# Reading nanobody variants against a bacterial epimerase

The target is dTDP-4-dehydrorhamnose 3,5-epimerase from Escherichia coli.

Target sequence: MNVIRTEIEDVLILEPRVFGDDRGFFYESFNQSAFEHILGYPVSFVQDNHSRSSKNVLRGLHFQRGEYAQDKLVRCTHGAVFDVAVDIRPNSVSFGKWVGVLLSADNKQQLWIPKGFAHGFLVLSDIAEFQYKTTNYYHPESDCGICWNDERIAIDWPQTSGLILSPKDERLFTLDELIRLKLIA

Starting nanobody, numbered sequentially along the chain: EVQLVESGGGVVQPGGSLRLSCAASGFTFSDFAMSWVRQAPGKGPEWVSSIFADGSTTLYADSVKGRFTISRDNSKNTLYLQMNSLRPEDTALYYCAKEIIITSTGKYSSQGTLVTVSS

Modelled complex:
Amino acid sequence: MNVIRTEIEDVLILEPRVFGDDRGFFYESFNQSAFEHILGYPVSFVQDNHSRSSKNVLRGLHFQRGEYAQDKLVRCTHGAVFDVAVDIRPNSVSFGKWVGVLLSADNKQQLWIPKGFAHGFLVLSDIAEFQYKTTNYYHPESDCGICWNDERIAIDWPQTSGLILSPKDERLFTLDELIRLKLIA
Amino acid sequence: EVQLVESGGGVVQPGGSLRLSCAASGFTFSDFAMSWVRQAPGKGPEWVSSIFADGSTTLYADSVKGRFTISRDNSKNTLYLQMNSLRPEDTALYYCAKEIIITSTGKYSSQGTLVTVSS
């Protein structure tokens, strides 16, 4: 398991060791002991999620507030997505900054997204299957989001036209609105 | 030490063509997916295209699909971008990348190769 650092220190790219031959490949997509060794602290995943989405679907930017905040370990198992983590920790030196990473079935990379980040992704291939582990259960009352095109965060999405969002994701607040509502910081 | 050196940029009229090259060293090139990223003056980085390690799958941004072709030669450790039907909006500094990591403040550390499309 290789670790690739990002500009936001706590956001990590994990690259599994892949064993291949003429029949295909094998890798440990998750190993609890190895993962905790990389992080240097214990982590307890309690929920696994799986989605399938078509090209130009954008999901996000999502987070859960307060005691229901989630860490996420995310990966793409079919196709490719542009995956984004946005730092929204109140006193972070990188508040409002983001990292975008291409995750694909080919590179098998995973993104570690700690609590205090908003998360979203854009499907680049015709179909993408996206899987992730969370450290806390879905809690509807704590579920929040930031609009994908927030001008302060200014994510450089690979595509900004022809996007397909859920009605909920189309109506998310801006970062400044969330700050004014005391839903962030 | 990973080194990526882009070349093949220049000035071309709308509708013209260019072929970019990226010479890679300091890592096992055939083990990694490779990408092209561009940055227009005053804008953030924009993903252009990616190719899987064995060349089996190619991905393109909608803005370039049908006009650009990414390819690789793993025996020469070289990545290519064939750009046809060029438009003024393709004007940018083009970078090759071993991994796509794009950030709020990020600039690519390599020199890039400048493509200018103007009449």
């Amino acid at each position: 398991m290789n670790v690739i650092r990002t500009e936001i220190e706590d956001v990590l790219i994990l690259e599994p060791r892949v064993f291949g031959d003429d029949r295909g490949f094998f890798y440990e997509s998750f190993n609890q002991s190895a993962f905790e060794h990389i992080l240097g602290y214990p982590v307890s995943f309690v929920q696994d999620n799986h989605s399938r989405s078509s090209k130009n679907v954008l999901r996000g930017l999502h987070f859960q507030r307060g005691e229901y905040a989630q860490d996420k370990l995310v990966r793409c198992t079919h196709g490719a997505v542009f995956d984004v983590a946005v730092d929204i920790r109140p006193n972070s030196v990188s508040f409002g900054k983001w990292v975008g990473v291409l995750l694909s079935a080919d590179n098998k990379q995973q993104l570690w997204i700690p609590k205090g980040f908003a998360h979203g992704f854009l499907v680049l291939s015709d179909i993408a299957e996206f899987q992730y582990k969370t450290t806390n259960y879905y809690h509807p009352e704590s579920d929040c989001g930031i609009c994908w095109n927030d001008e302060r965060i200014a994510i450089d999405w690979p595509q900004t036209s022809g996007l397909i969002l859920s009605p909920k994701d189309e109506r998310l607040f801006t970062l400044d609105e969330l700050i004014r509502l005391k839903l962030i910081a | 030490e990973v080194q990526l050196v882009e070349s093949g940029g220049g000035v071309v009229q709308p509708g013209g063509s260019l072929r970019l090259s990226c010479a890679a060293s300091g890592f096992t090139f055939s083990d990694f997916a490779m990408s092209w990223v561009r940055q227009a003056p005053g804008k953030g980085p924009e993903w252009v295209s990616s190719i899987f390690a064995d060349g089996s799958t190619t991905l393109y941004a909608d803005s370039v699909k049908g006009r650009f072709t990414i390819s690789r030669d793993n025996s020469k450790n070289t990545l290519y971008l064939q750009m046809n039907s060029l438009r003024p909006e393709d004007t940018a500094l083009y970078y090759c990348a071993k991994e796509i990591i794009i950030t709020s403040t990020g600039k690519y550390s390599s020199q890039g190769t400048l493509v200018t499309v103007s009449s």

All structures and outcomes here come from computed predictions of the interface, and none from measured affinities.

## 1. Positions 33 and 105

What happens when the starting nanobody, our first template, receives asparagine in place of both Ala33 and Thr105?

The variant is predicted to bind far more weakly, so the template stays. Ala33 only grazes target Asp106, while Thr105 hydrogen-bonds to target Glu7. Disturbing that bond may matter, but the variant cannot be placed reliably on the target, and neither mutation can be singled out.

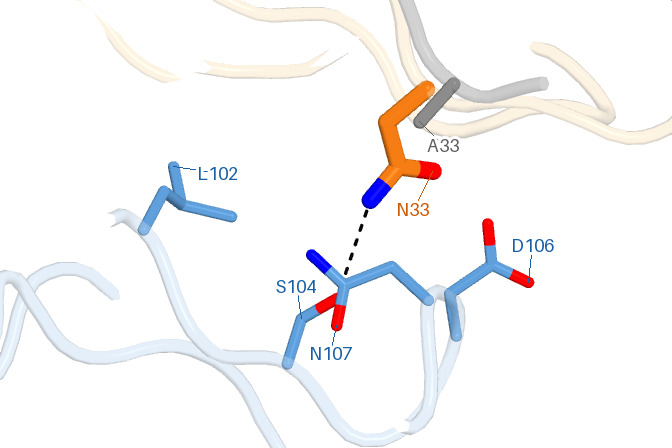
Asparagine (orange) in place of Ala33 (gray), with target Leu102, Ser104, Asp106 and Asn107 in blue. The close-ups each come from a single predicted structure, whose polar contacts are dashed; the text follows the consensus of the predictions, so the two can differ.

## 2. Positions 33 and 100

How does leucine fare in place of both Ala33 and Ile100?

This is a better predicted binder, and it becomes the template. Leu33 reaches target Leu102 and Asp106, while Leu100 keeps isoleucine's packing and backbone hydrogen bond with target Leu102. Binder Thr105 also settles against target Glu7. Fuller hydrophobic cover of the target leucine is a plausible explanation, although the two mutations share the credit.

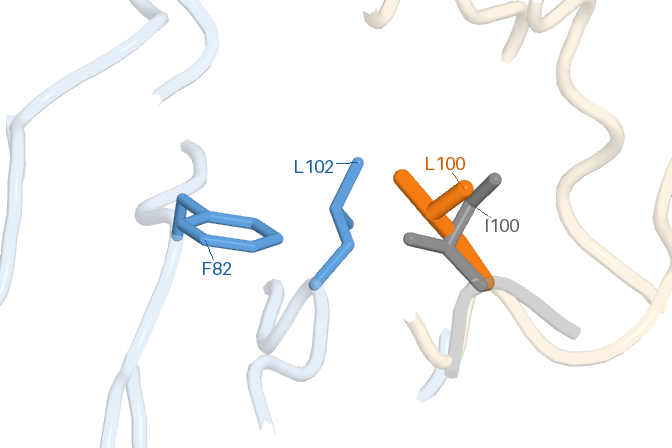
Leucine in place of Ile100, with target Phe82 and Leu102.

## 3. Positions 53 and 103

What follows from methionine in place of Ala53 and tryptophan in place of Thr103?

The modelled interaction probably gets weaker, and the template is retained. Met53 keeps the backbone hydrogen bond to target Asp106 and adds packing there. Trp103 reaches target Thr6 but gives up threonine's hydrogen bond to target Glu7. Binder Thr105 also lets go of that glutamate, and binder Ser104 loses a hydrogen bond to target Trp98. The added bulk may not repay these losses.

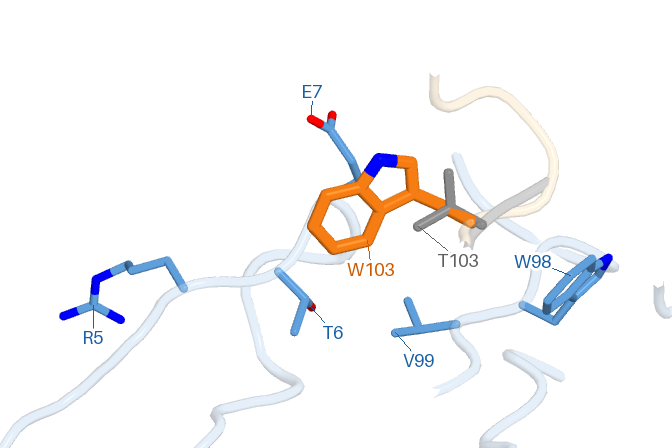
Tryptophan in place of Thr103, with target Thr6, Glu7 and Val99.

## 4. Positions 100, 101 and 102

What about isoleucine in place of Leu100, proline in place of Ile101 and leucine in place of Ile102?

Together they are predicted to be very harmful, and none is kept. The backbone hydrogen bonds to target Leu102 and Gly100 vanish, as does the contact with target Ile13. New polar contacts elsewhere do not compensate. Proline restricts the backbone and lacks an amide hydrogen, so it may distort the segment that pairs with the target strand.

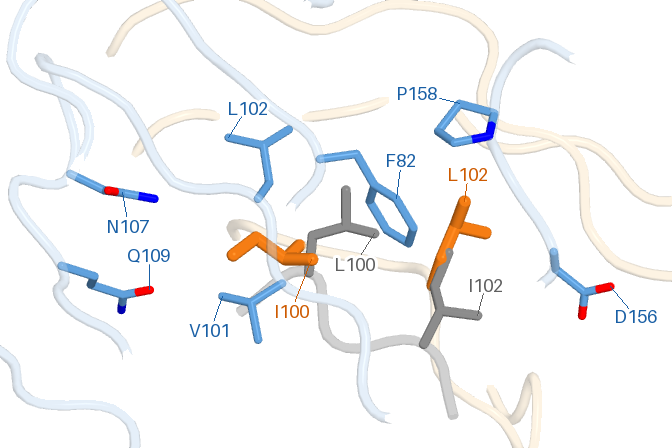
Leucine in place of Ile102 and isoleucine in place of Leu100, with target Phe82, Val101, Leu102 and Pro158.

## 5. Positions 33, 101 and 103

How does the template respond to lysine in place of Leu33, alanine in place of Ile101 and tryptophan in place of Thr103?

The result is a much poorer predicted binder and is set aside. In the template, these positions touch target Leu102, Ile13 and Glu7, respectively. Placing a charge beside the leucine or withdrawing from the isoleucine could be costly, but no dependable complex emerges to show the cause.

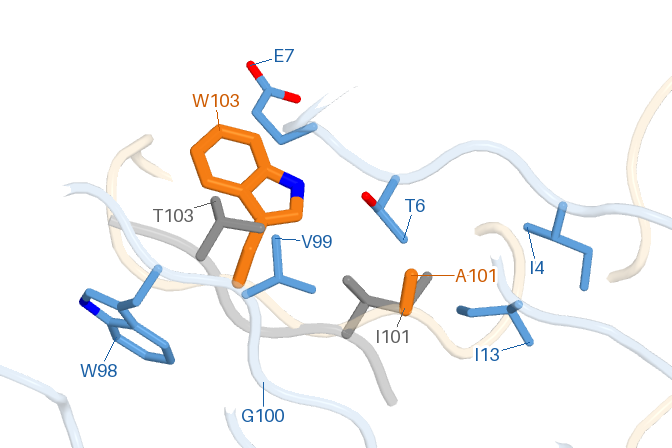
Tryptophan in place of Thr103 and alanine in place of Ile101, with target Glu7, Ile13 and Val99.

## 6. Positions 32, 52 and 105

What comes of lysine in place of Phe32, arginine in place of Phe52 and tyrosine in place of Thr105?

Predicted binding is far weaker, and the template stands. Phe32 lies at the fringe of the interface, Phe52 rests against target Asp106, and Thr105 hydrogen-bonds to target Glu7. Positive charges might seem suited to this acidic neighbourhood, yet the variant finds no convincing placement, which leaves each mutation's role unresolved.

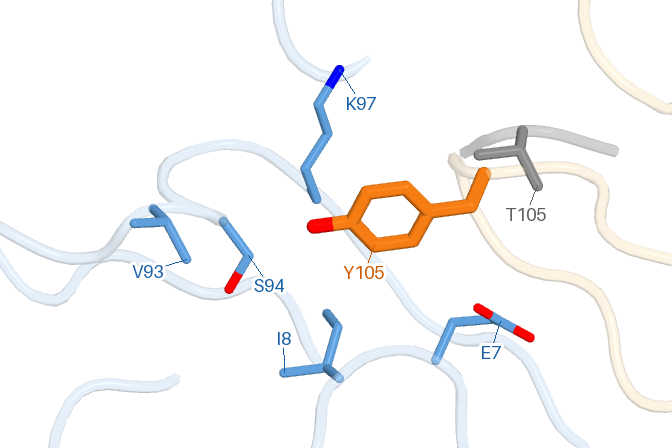
Tyrosine in place of Thr105, with target Glu7, Ile8 and Lys97.

## 7. Positions 103 and 104

What does tyrosine do in place of both Thr103 and Ser104 of the binder?

The pair is predicted to be harmless but offers no clear gain, so it is not adopted. The rings lie against target Thr6, Glu7, Lys97, Trp98 and Val99. The old side-chain hydrogen bonds disappear, while backbone pairing with target Trp98 survives. Packing may be making up for the lost bonds.

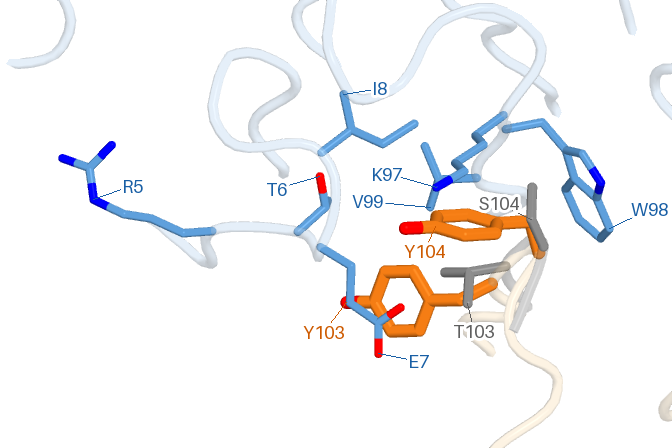
Tyrosine in place of binder Thr103 and Ser104, with target Thr6, Glu7, Lys97 and Trp98.

## 8. Positions 33 and 102

Where does alanine in place of Leu33, with leucine in place of Ile102, lead?

The modelled interaction is about as strong as before, and the template is unchanged. Ala33 loses touch with target Leu102, while binder Leu100 gains contact with target Phe82, perhaps offsetting the loss. The new leucine preserves the contacts with target Phe82, Trp98 and Gly100, suggesting that it does not by itself explain variant 4.

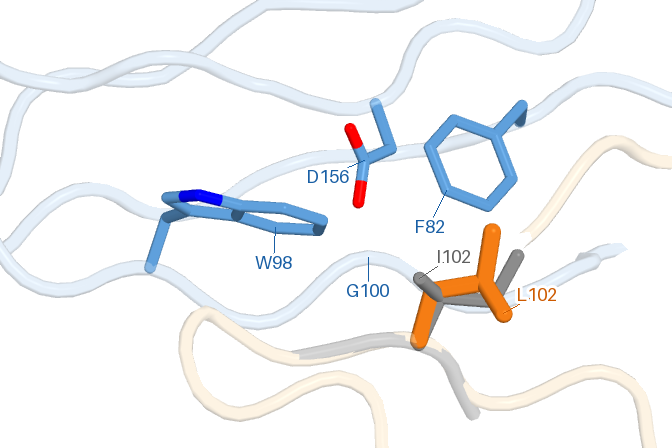
Leucine in place of Ile102, with target Phe82, Trp98 and Gly100.

## 9. Position 101

What is the effect of tryptophan in place of Ile101?

Predicted binding hardly moves, so isoleucine stays. Where isoleucine meets target Ile13, the larger ring also spans target Ile4 and Val101. There appears to be room here, but wider hydrophobic contact does not automatically improve a design.

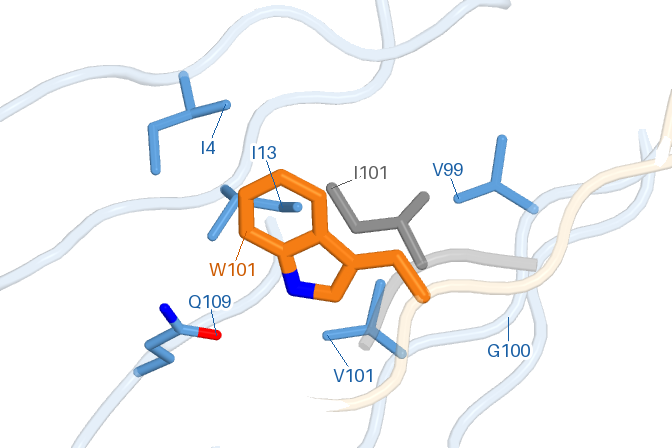
Tryptophan in place of Ile101, with target Ile4, Ile13 and Val101.

## 10. Position 32

How does histidine perform in place of Phe32?

The variant is predicted to bind more tightly and takes over as the template. Both rings merely brush target Glu15 and Asp106, so the contacts do not explain the gain. A more polar ring may simply suit this acidic edge.

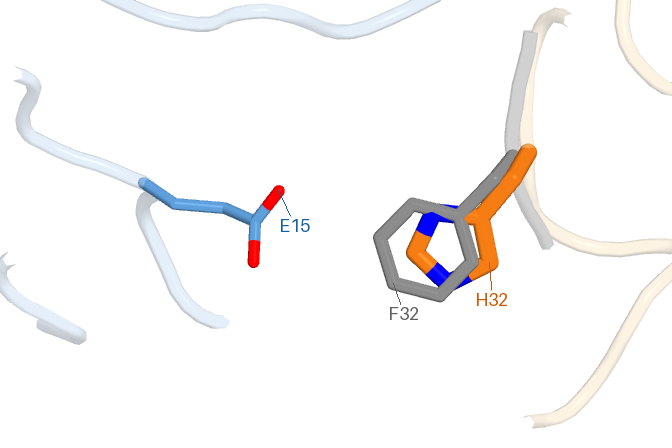
Histidine in place of Phe32, with target Glu15.

## 11. Positions 52 and 104

What if the binder carries lysine in place of Phe52 and threonine in place of Ser104?

The modelled interaction gets far weaker, and both mutations are dropped. In the template, Phe52 lies against target Ser104 and Asp106, and the binder's own Ser104 hydrogen-bonds to target Trp98. The variant's position is too uncertain to read new contacts. As in variant 6, a positive charge replaces the ring at 52, a suggestive pattern that falls short of proof.

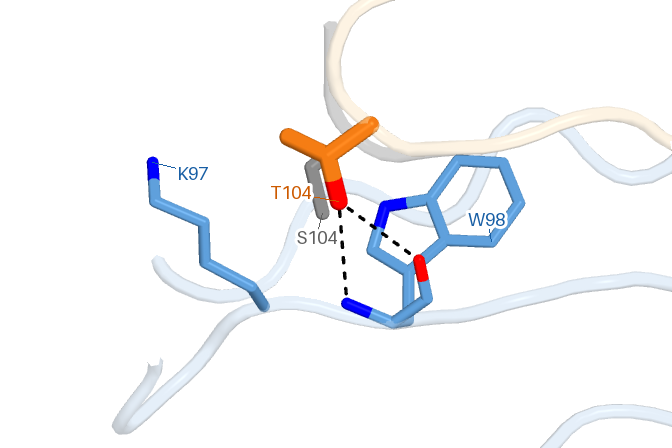
Threonine in place of binder Ser104, with target Lys97 and Trp98.

## 12. Positions 52 and 102

How do tyrosine in place of Phe52 and asparagine in place of Ile102 work together?

They make a slightly poorer predicted binder, which is not carried forward. Tyr52 stays against target Asp106 and hydrogen-bonds to the backbone of target Gly79. Asn102 retains backbone pairing with target Gly100 and still meets target Phe82 and Trp98. An amide may suit those aromatic neighbours less well than isoleucine or leucine, though either mutation could be responsible.

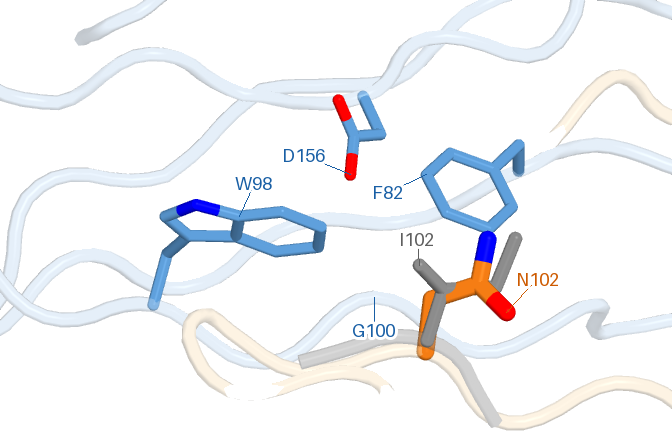
Asparagine in place of Ile102, with target Phe82, Trp98 and Gly100.

## 13. Positions 32, 100 and 101

What results from asparagine in place of His32, valine in place of Leu100 and asparagine in place of Ile101?

The combination is predicted to be helpful and becomes the template. Asn101 still touches target Ile13, reaches target Thr6 and hydrogen-bonds to the backbone of target Arg5. Val100 stays against target Leu102 but loses the backbone bond, and Asn32 remains peripheral. Target Glu15 now forms a salt bridge with binder Lys98 and no longer sits close to binder Glu99. Better polar pairing may underlie the gain, but no mutation is tested alone.

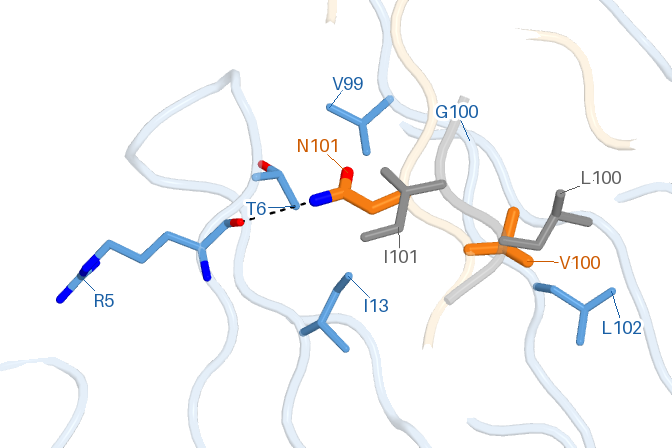
Asparagine in place of Ile101 and valine in place of Leu100, with target Arg5, Thr6, Ile13 and Leu102.

## 14. Positions 33 and 53

What happens with tyrosine in place of Leu33 and threonine in place of Ala53?

The variant is predicted to bind much more weakly, so the template holds. Leu33 and Ala53 both meet target Asp106, through packing and a backbone hydrogen bond, respectively. A large ring and a branched side chain might crowd that spot, although there is no trustworthy structure to confirm it.

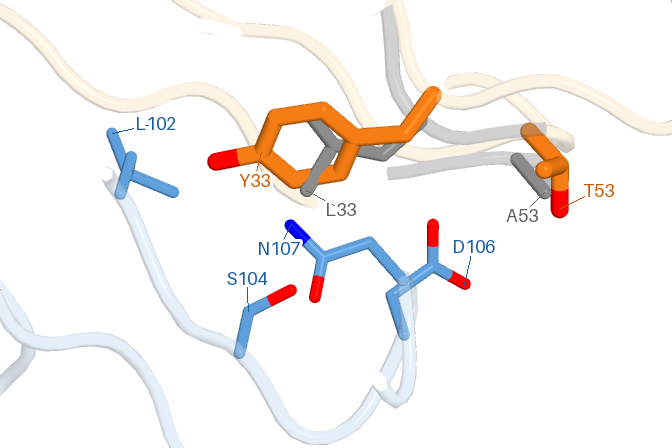
Tyrosine in place of Leu33 and threonine in place of Ala53, with target Leu102, Ser104 and Asp106.

## 15. Position 52

What does methionine do in place of Phe52?

It is predicted to be very harmful, and phenylalanine stays. Met52 keeps contact with target Asp106 but trades target Ser104 for Gly79. Binder Leu33 parts from that aspartate, and binder Asn101 loses its bond to target Arg5, although binder Asp62 gains hydrogen bonds elsewhere. A rigid ring may seat the nanobody in a way that a flexible chain cannot.

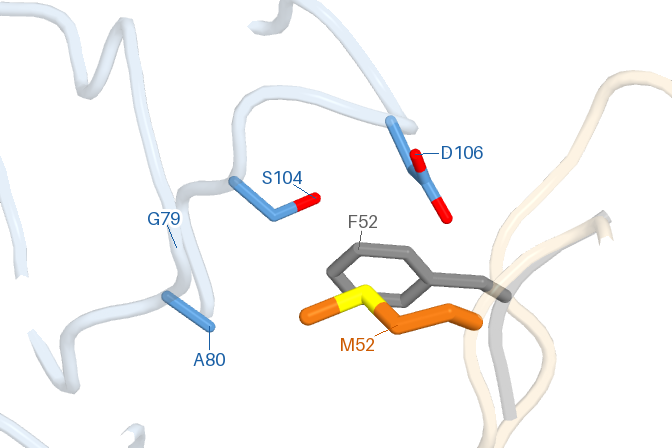
Methionine in place of Phe52, with target Gly79, Ala80, Ser104 and Asp106.

## The resulting design and what the target favors

Variant 13 is the best overall and a far better predicted binder than the start, from which it differs by Asn32, Leu33, Val100 and Asn101.

Its sequence: EVQLVESGGGVVQPGGSLRLSCAASGFTFSDNLMSWVRQAPGKGPEWVSSIFADGSTTLYADSVKGRFTISRDNSKNTLYLQMNSLRPEDTALYYCAKEVNITSTGKYSSQGTLVTVSS

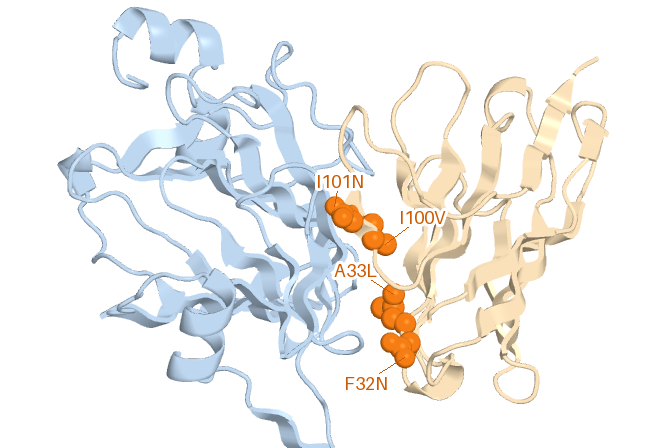
The final complex, with the target pale blue, the binder pale orange and side chains that differ from the start as orange spheres.

The predictions favor a binder loop that runs along the target strand from Trp98 to Leu102. In the binder, that means an aliphatic side chain at 100 and isoleucine or leucine at 102, whose backbone pairs with target Gly100. Position 101 accepts bulk, but the best design uses asparagine to reach the target backbone. Positions 103 and 104 tolerate tyrosines as well as small hydroxyl side chains.

Around target Asp106, the models prefer phenylalanine at binder position 52 and histidine or asparagine at 32. The best design pairs these with leucine at 33 and alanine at 53. Binder Trp47 and Leu59 cover target Leu124, binder Asp62 bonds to target Pro158 through the backbone, and binder Lys98 pairs with target Glu15, though no variant tests these positions.

The clearest thing to avoid is losing the aromatic ring at 52. The predictions also disfavor proline or alanine at 101, asparagine, lysine or tyrosine at 33, and replacing Thr105, but each of these warnings rests on variants with several mutations.